Target, a Knr4/Smi1-like domain-containing protein from Pseudomonadota: MNLEITDSYPSISDDDILALEQDLNIKLPTEYKEFLKCYNGGSPSLQDYKLDGELFDDIGWFFGIRDYPSGQDIKTENEEVADRLLNHYLAIGGSYGGNLICISLKKSDYGSIYRWDHETANYDGDPWEDNMTKISKNLKEFLSNLYAE

Starting minibinder, 94 residues: GTLILTFEFEFKNFEIEMEFELDVDDDITEDELIDDFEEKFNEKAEKLEEKLESKLDEKEMNQLFRLLAYIYRKLSDRVRRFMKKREKEKEKEQ

Structure prediction before any mutation:
């Protein structure tokens, strides 16, 4: 069974990606920029992933670049959680349970994929690492390991 | 005061738009505000489910239920965050 992305938003250009990078004052990993140009958001056909051999969580959709604020827009969603997500992570997708899939912007593991746990986020202070779990070394590995339970 | 919550999401070519107005009296508690939000959310969610029931298959309806749970969690977190900021502001004024 092959992974498909459905319900992607209208295609975007390198200029759209540059505008996002400028708005958020970040530089996106090349692999993620290529993914966005192929699929501007959308829902993966295989949505579950494992950690240490066991079902860990899901991803219901990838955010994209939209021309208006929405629960599917990268900029909107990252602004929503800015006080609960460290600024060296970018949220790139949502789980049905409220967790986020994030890509690392840290020099030490740039492009690695993390799960942000909404239940253990710090709502009373500065964001922390306590609710972050590294899932994959890069986006390609994350996508290749998605499956249907 | 009034807290306005909005959410937009496109699901299977249907645009989901939700807007809630919550009255925030000076003495309202977080739990009371969450209870009010939950009641209003459930009403809108039930109407949306009824509207889409004949247009979605069983798998798509299950996805809708899961999406509604996500929206509820996201918006309830906004209510709790609003109340926490409000309490911090009251402490500063003292």
């Amino acid at each position: 069974m092959n992974l498909e992305i459905t319900d992607s938003y209208p295609s975007i250009s390198d200029d759209d990606i540059l505008a996002l990078e400028q708005d958020l004052n970040i530089k996106l990993p090349t692999e993620y920029k290529e993914f966005l140009k192929c699929y501007n958001g959308g829902s993966p056909s295989l949505q579950d992933y494992k950690l240490d051999g066991e079902l860990f969580d899901d991803i219901g959709w990838f955010f994209g670049i939209r021309d208006y604020p929405s629960g599917q827009d990268i900029k909107t969603e990252n602004e929503e959680v800015a006080d609960r997500l460290l600024n060296h992570y970018l949220a790139i997708g949502g789980s049905y349970g409220g967790n986020l899939i994030c890509i690392s912007l840290k020099k030490s593991d740039y492009g690695s994929i993390y799960r942000w746990d909404h239940e253990t986020a710090n709502y009373d202070g500065d964001p922390w690492e306590d609710n972050m779990t590294k899932i994959s070394k890069n986006l390609k590995e994350f996508l290749s390991n998605l499956y249907a339970e | 005061g009034t807290l306005i919550l909005t959410f937009e999401f496109e699901f299977k070519n249907f645009e989901i738009e939700m807007e809630f107005e919550l009255d925030v009296d000076d003495d309202i508690t977080e739990d009371e505000l969450i209870d009010d939000f939950e009641e209003k959310f459930n009403e809108k969610a039930e109407k949306l489910e009824e509207k889409l029931e004949s247009k979605l298959d069983e798998k798509e309806m299950n996805q809708l239920f899961r999406l509604l749970a996500y929206i509820y969690r996201k918006l309830s977190d906004r209510v709790r965050r609003f109340m926490k900021k409000r309490e911090k502001e009251k402490e500063k004024e003292q």

The site ran from the target's W61 and the loop around G71, across G94 to L100 and the helical E77 and E80, to the loop bearing H118, Y123 and D124. The binder met it with its first strand and second helix. All structures and effects on binding were computed, and none was tested experimentally. Each design added binder substitutions to the best so far, termed the template.

R81Q/K84R altered two helix residues that formed salt bridges with the target's D83 and D124, respectively. The model suggested essentially unchanged binding. Q81 hydrogen-bonded to D83 and no longer put a positive charge near the target's R84, while the binder's new arginine found no steady partner. Gains and losses may have cancelled.

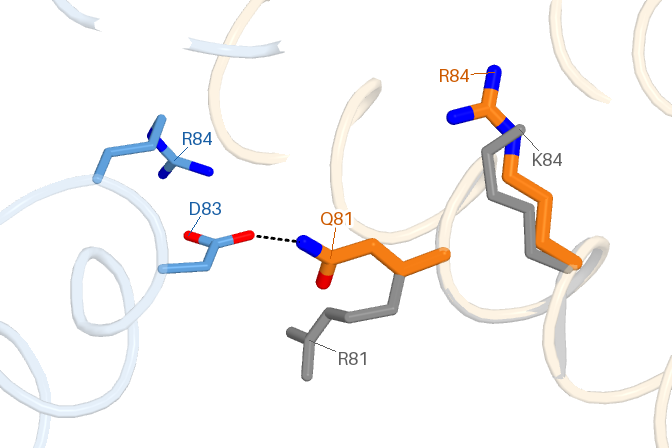
R81Q/K84R near target D83 and R84, with the old binder laid onto the new pose (old side chains gray, new orange, target blue). Each close-up shows one of several predicted models, with close polar atoms joined by dashes; the description keeps to bonds found in a majority of the models.

K88R replaced a helix lysine that had no steady target contact. The predicted interface was about as good as the template's. Arginine kept the charge and likewise engaged nothing consistently.

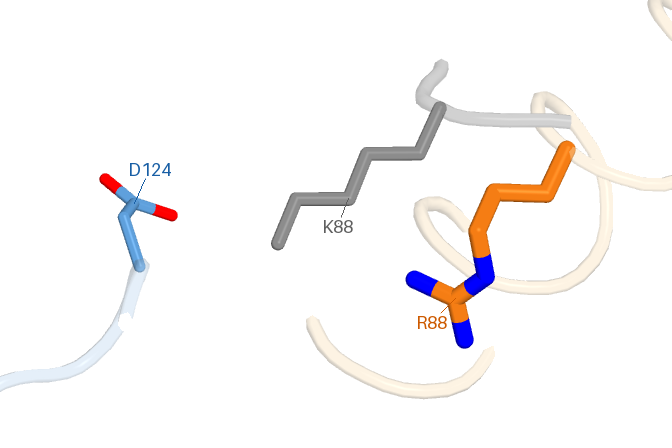
K88R beside target D124.

F9Y/K85E changed a strand phenylalanine lying against the target's W61, G71 and Q72, and a helix lysine without a stable partner. Predicted binding was inferior, and the binder could not be placed reliably. A hydroxyl may have suited that packing poorly, although the charge reversal could also have been responsible.

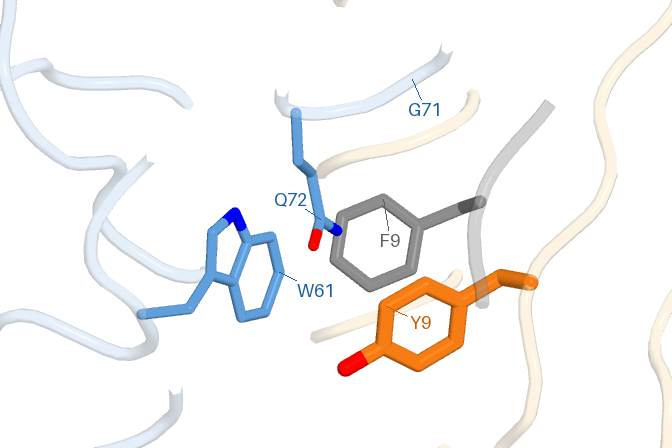
F9Y with target W61, G71 and Q72.

E8D/D77S shortened E8, which hydrogen-bonded backbone to backbone with the target's G71, and D77, which grazed the target's R84 and Y123. The pair reduced predicted binding. The binding mode became uncertain, leaving no contacts to explain the loss.

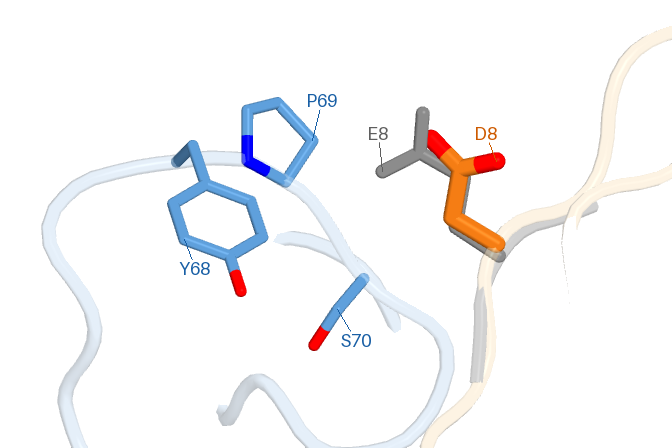
E8D alongside target Y68, P69 and S70.

E8S/Y70K changed the same strand position and a helix tyrosine resting on the target's W61 and G98. This was probably a much worse binder, and its placement was unresolved. Losing the aromatic ring was a plausible cause, but was not tested alone.

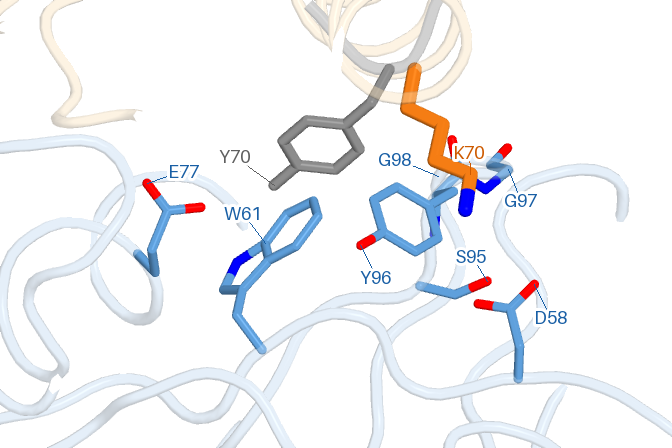
Y70K, laid onto the earlier pose, among target D58, W61, E77 and S95 to G98.

F9L exchanged the ring that met the target's W61, G71 and Q72 for an aliphatic group. Modeling suggested looser binding and gave no dependable arrangement. As tyrosine had also appeared in a weaker design, phenylalanine's flat, nonpolar shape may have mattered.

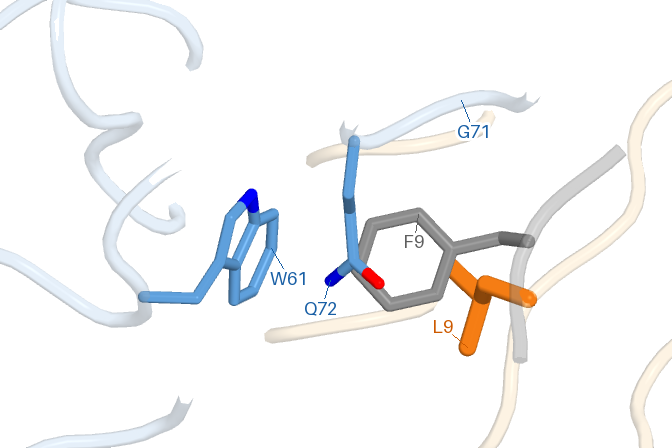
F9L with target W61, G71 and Q72.

K74M replaced a helix lysine salt-bridged to the target's E77. The interface was predicted to be worse, with no trustworthy geometry. Methionine, similar in length but nonpolar, presumably left that carboxylate without a partner.

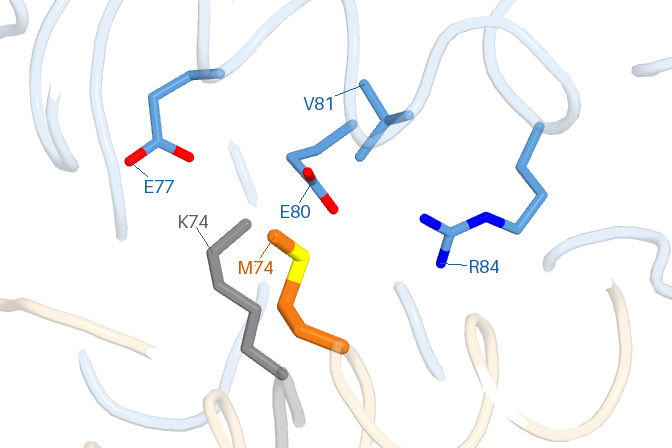
K74M facing target E77, E80, V81 and R84.

F9L/K84Y removed both the ring beside the target's W61 and the lysine paired with its D124. Computed binding was far inferior, and the complex was poorly defined. The loss exceeded that of F9L alone, suggesting that tyrosine was too bulky at binder position 84.

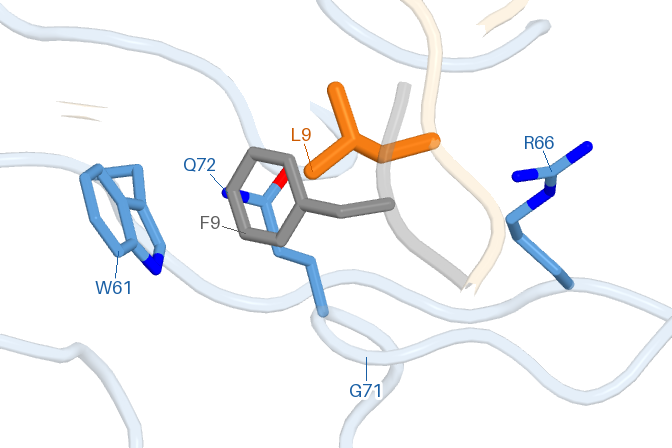
F9L, from the double substitution, near target W61, R66, G71 and Q72.

F9L/R81T combined the same strand change with replacement of the arginine bridging to the target's D83. It lowered predicted binding and left the orientation in doubt. F9L alone had done likewise, so little could be concluded about threonine.

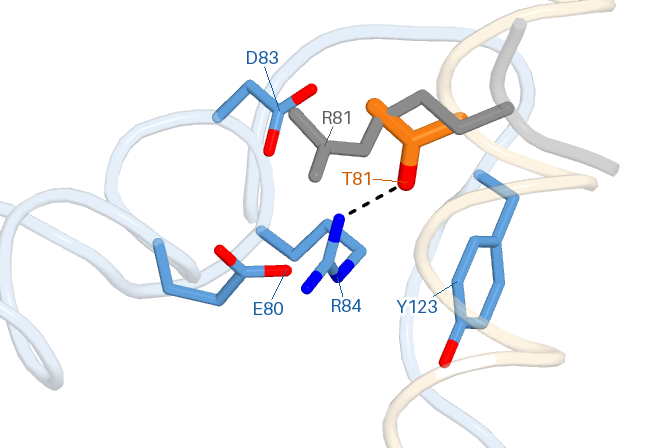
R81T near target E80, D83, R84 and Y123.

K84V put a small, branched side chain in place of the lysine paired with the target's D124. This was probably a much better binder, and it became the template. V84 nestled against the target's Y123 and D124. Elsewhere, the binder's R73 gained contact with G97, its D77 hydrogen-bonded to H118, and its R80 leaned on Y123. A compact nonpolar group apparently let the helix seat more closely than lysine, arginine or tyrosine had, outweighing the lost salt bridge.

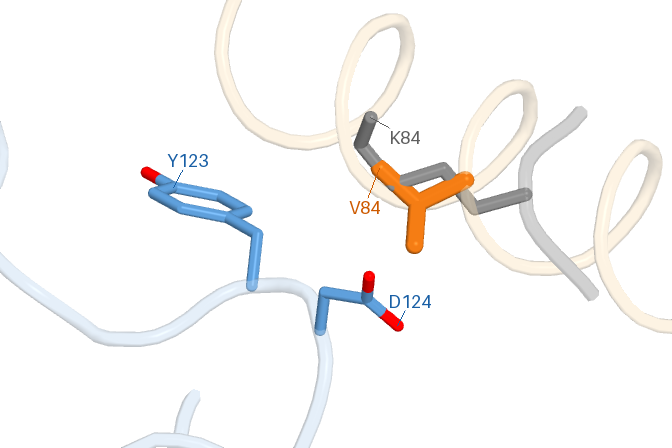
K84V with target Y123 and D124.

I71Y/R73Y changed two helix residues: I71 had no steady contact, while R73 touched the target's G97 and hydrogen-bonded to its Y96 backbone. The model suggested tighter binding, and both were carried forward. Y71 hydrogen-bonded to the target's Q72, and Y73 lay across its G97, G98 and H118. The binder's Y70 gained contacts with E77, including a hydrogen bond, and with L100, while its F7 lost G71 and its F9 lost W61 and Q72. Glycines leave backbone exposed for a ring to cover, which may have helped, but neither tyrosine could be credited alone.

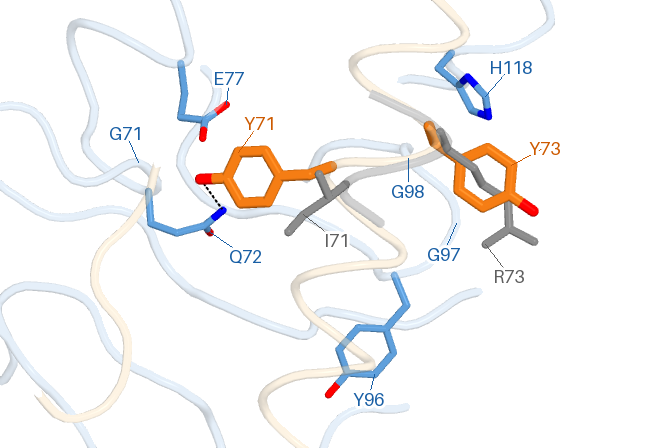
I71Y/R73Y among target G71, Q72, E77, Y96 to G98 and H118.

E8D, now alone, shortened a residue that only brushed the target's Y68 to G71. The predicted interface roughly equalled the template's, which was retained. D8 hydrogen-bonded to the target's S70, while the binder's K88 lost contact with D124. This cast some suspicion on D77S in the earlier pair, although the template had since changed.

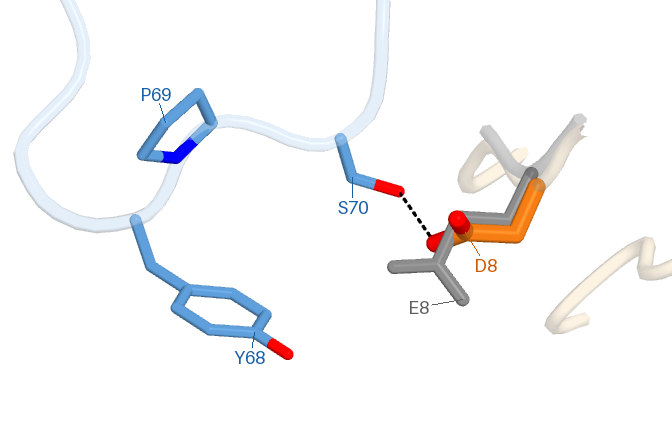
E8D alongside target Y68, P69 and S70.

R66E/Y73K replaced a helix arginine lying on the target's Y96 and the tyrosine covering its G97, G98 and H118. Predicted binding was far inferior. Both new residues kept the same neighbors, so the contacts did not explain the loss. Lysine may have covered the glycines less well, or glutamate may have been repelled by the target's D58, which R66 had bridged in the starting design.

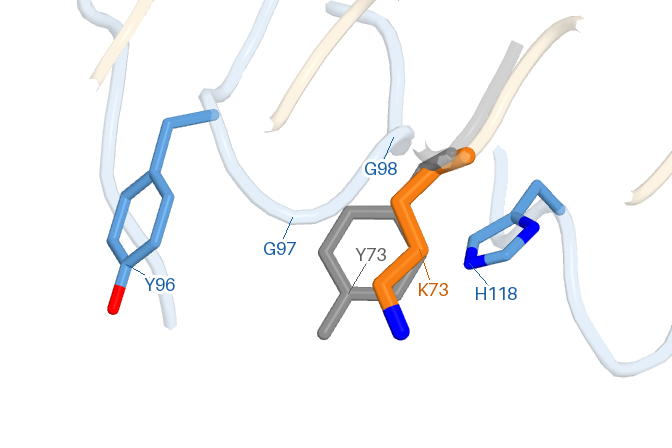
Y73K over target Y96, G97, G98 and H118.

K12H altered a loop lysine salt-bridged to the target's D7. It did essentially nothing to predicted binding and was not adopted. Histidine made only glancing contact with D7, implying that the bridge contributed little.

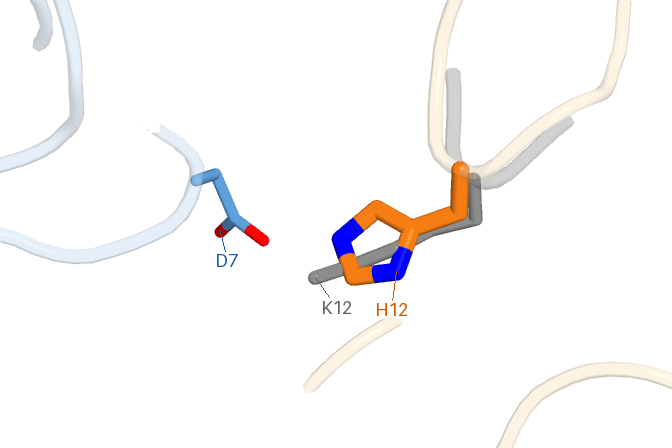
K12H beside target D7.

K74Q neutralized the lysine that bridged to the target's E77 and lay against its E80. This was probably a better binder, and it became the template. Q74 hydrogen-bonded to E77 and stayed against E80, although the binder's R81 lost contact with Y123. Together with K74M on the earlier template, this suggested that the position needed a hydrogen-bond donor but no charge.

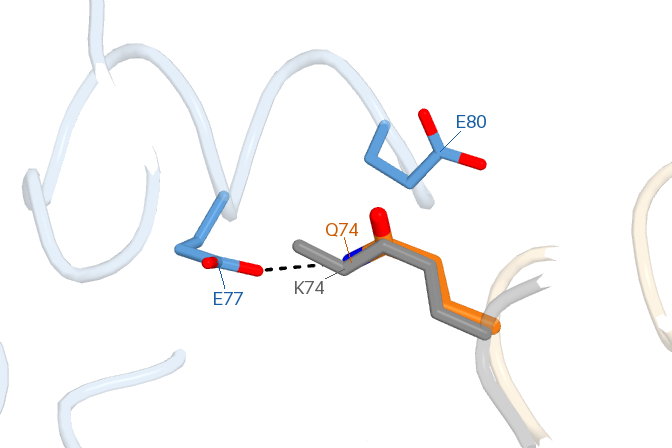
K74Q facing target E77 and E80.

Y70F removed the hydroxyl from a tyrosine that hydrogen-bonded to the target's E77 and contacted E77, G94 and L100. Modeling suggested no real change in binding, and tyrosine was kept. F70 retained that packing and added the target's F63, while the binder's R66 gained a hydrogen bond to Q47. The ring seemed to matter more than the hydroxyl.

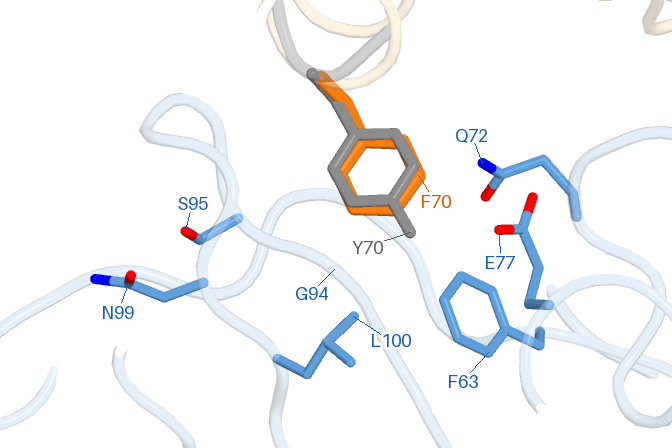
Y70F among target F63, Q72, E77, G94, S95, N99 and L100.

The best design overall, I71Y/R73Y/K74Q/K84V, had a confidently modeled interface and was predicted to bind far better than the start: GTLILTFEFEFKNFEIEMEFELDVDDDITEDELIDDFEEKFNEKAEKLEEKLESKLDEKEMNQLFRLLAYYYYQLSDRVRRFMVKREKEKEKEQ

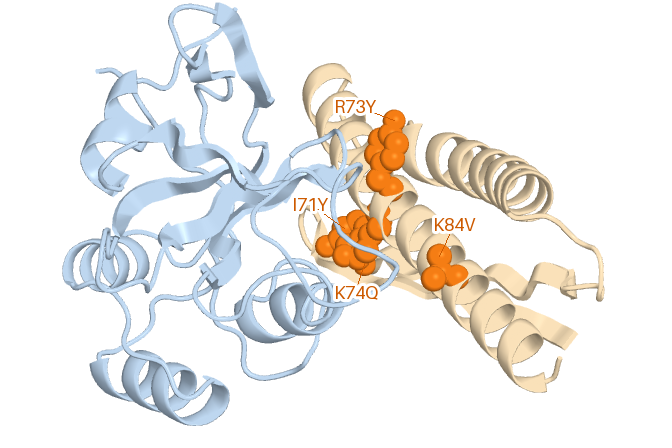
The final complex, with the target pale blue, the binder pale orange and substituted side chains as orange spheres.

The predictions favored an interface carried mainly by the binder's second helix. The clearest preference was for a compact nonpolar residue at binder position 84, against the target's Y123 and D124. Position 74 favored a neutral donor to the target's E77, and position 70 accepted either aromatic ring beside its G94 and L100. Tyrosines at 71 and 73 were favored as a pair, one bonding to the target's Q72 and E77 and the other covering its G97, G98 and H118. Phenylalanine was best retained at strand position 9, whereas binder positions 8, 12 and 88 tolerated the single changes tried. The predictions argued against leucine at 9, methionine at 74 and, less directly, tyrosine at 84. Lysine at 70 or 73 and glutamate at 66 were also suspect, although each was tried only alongside another substitution.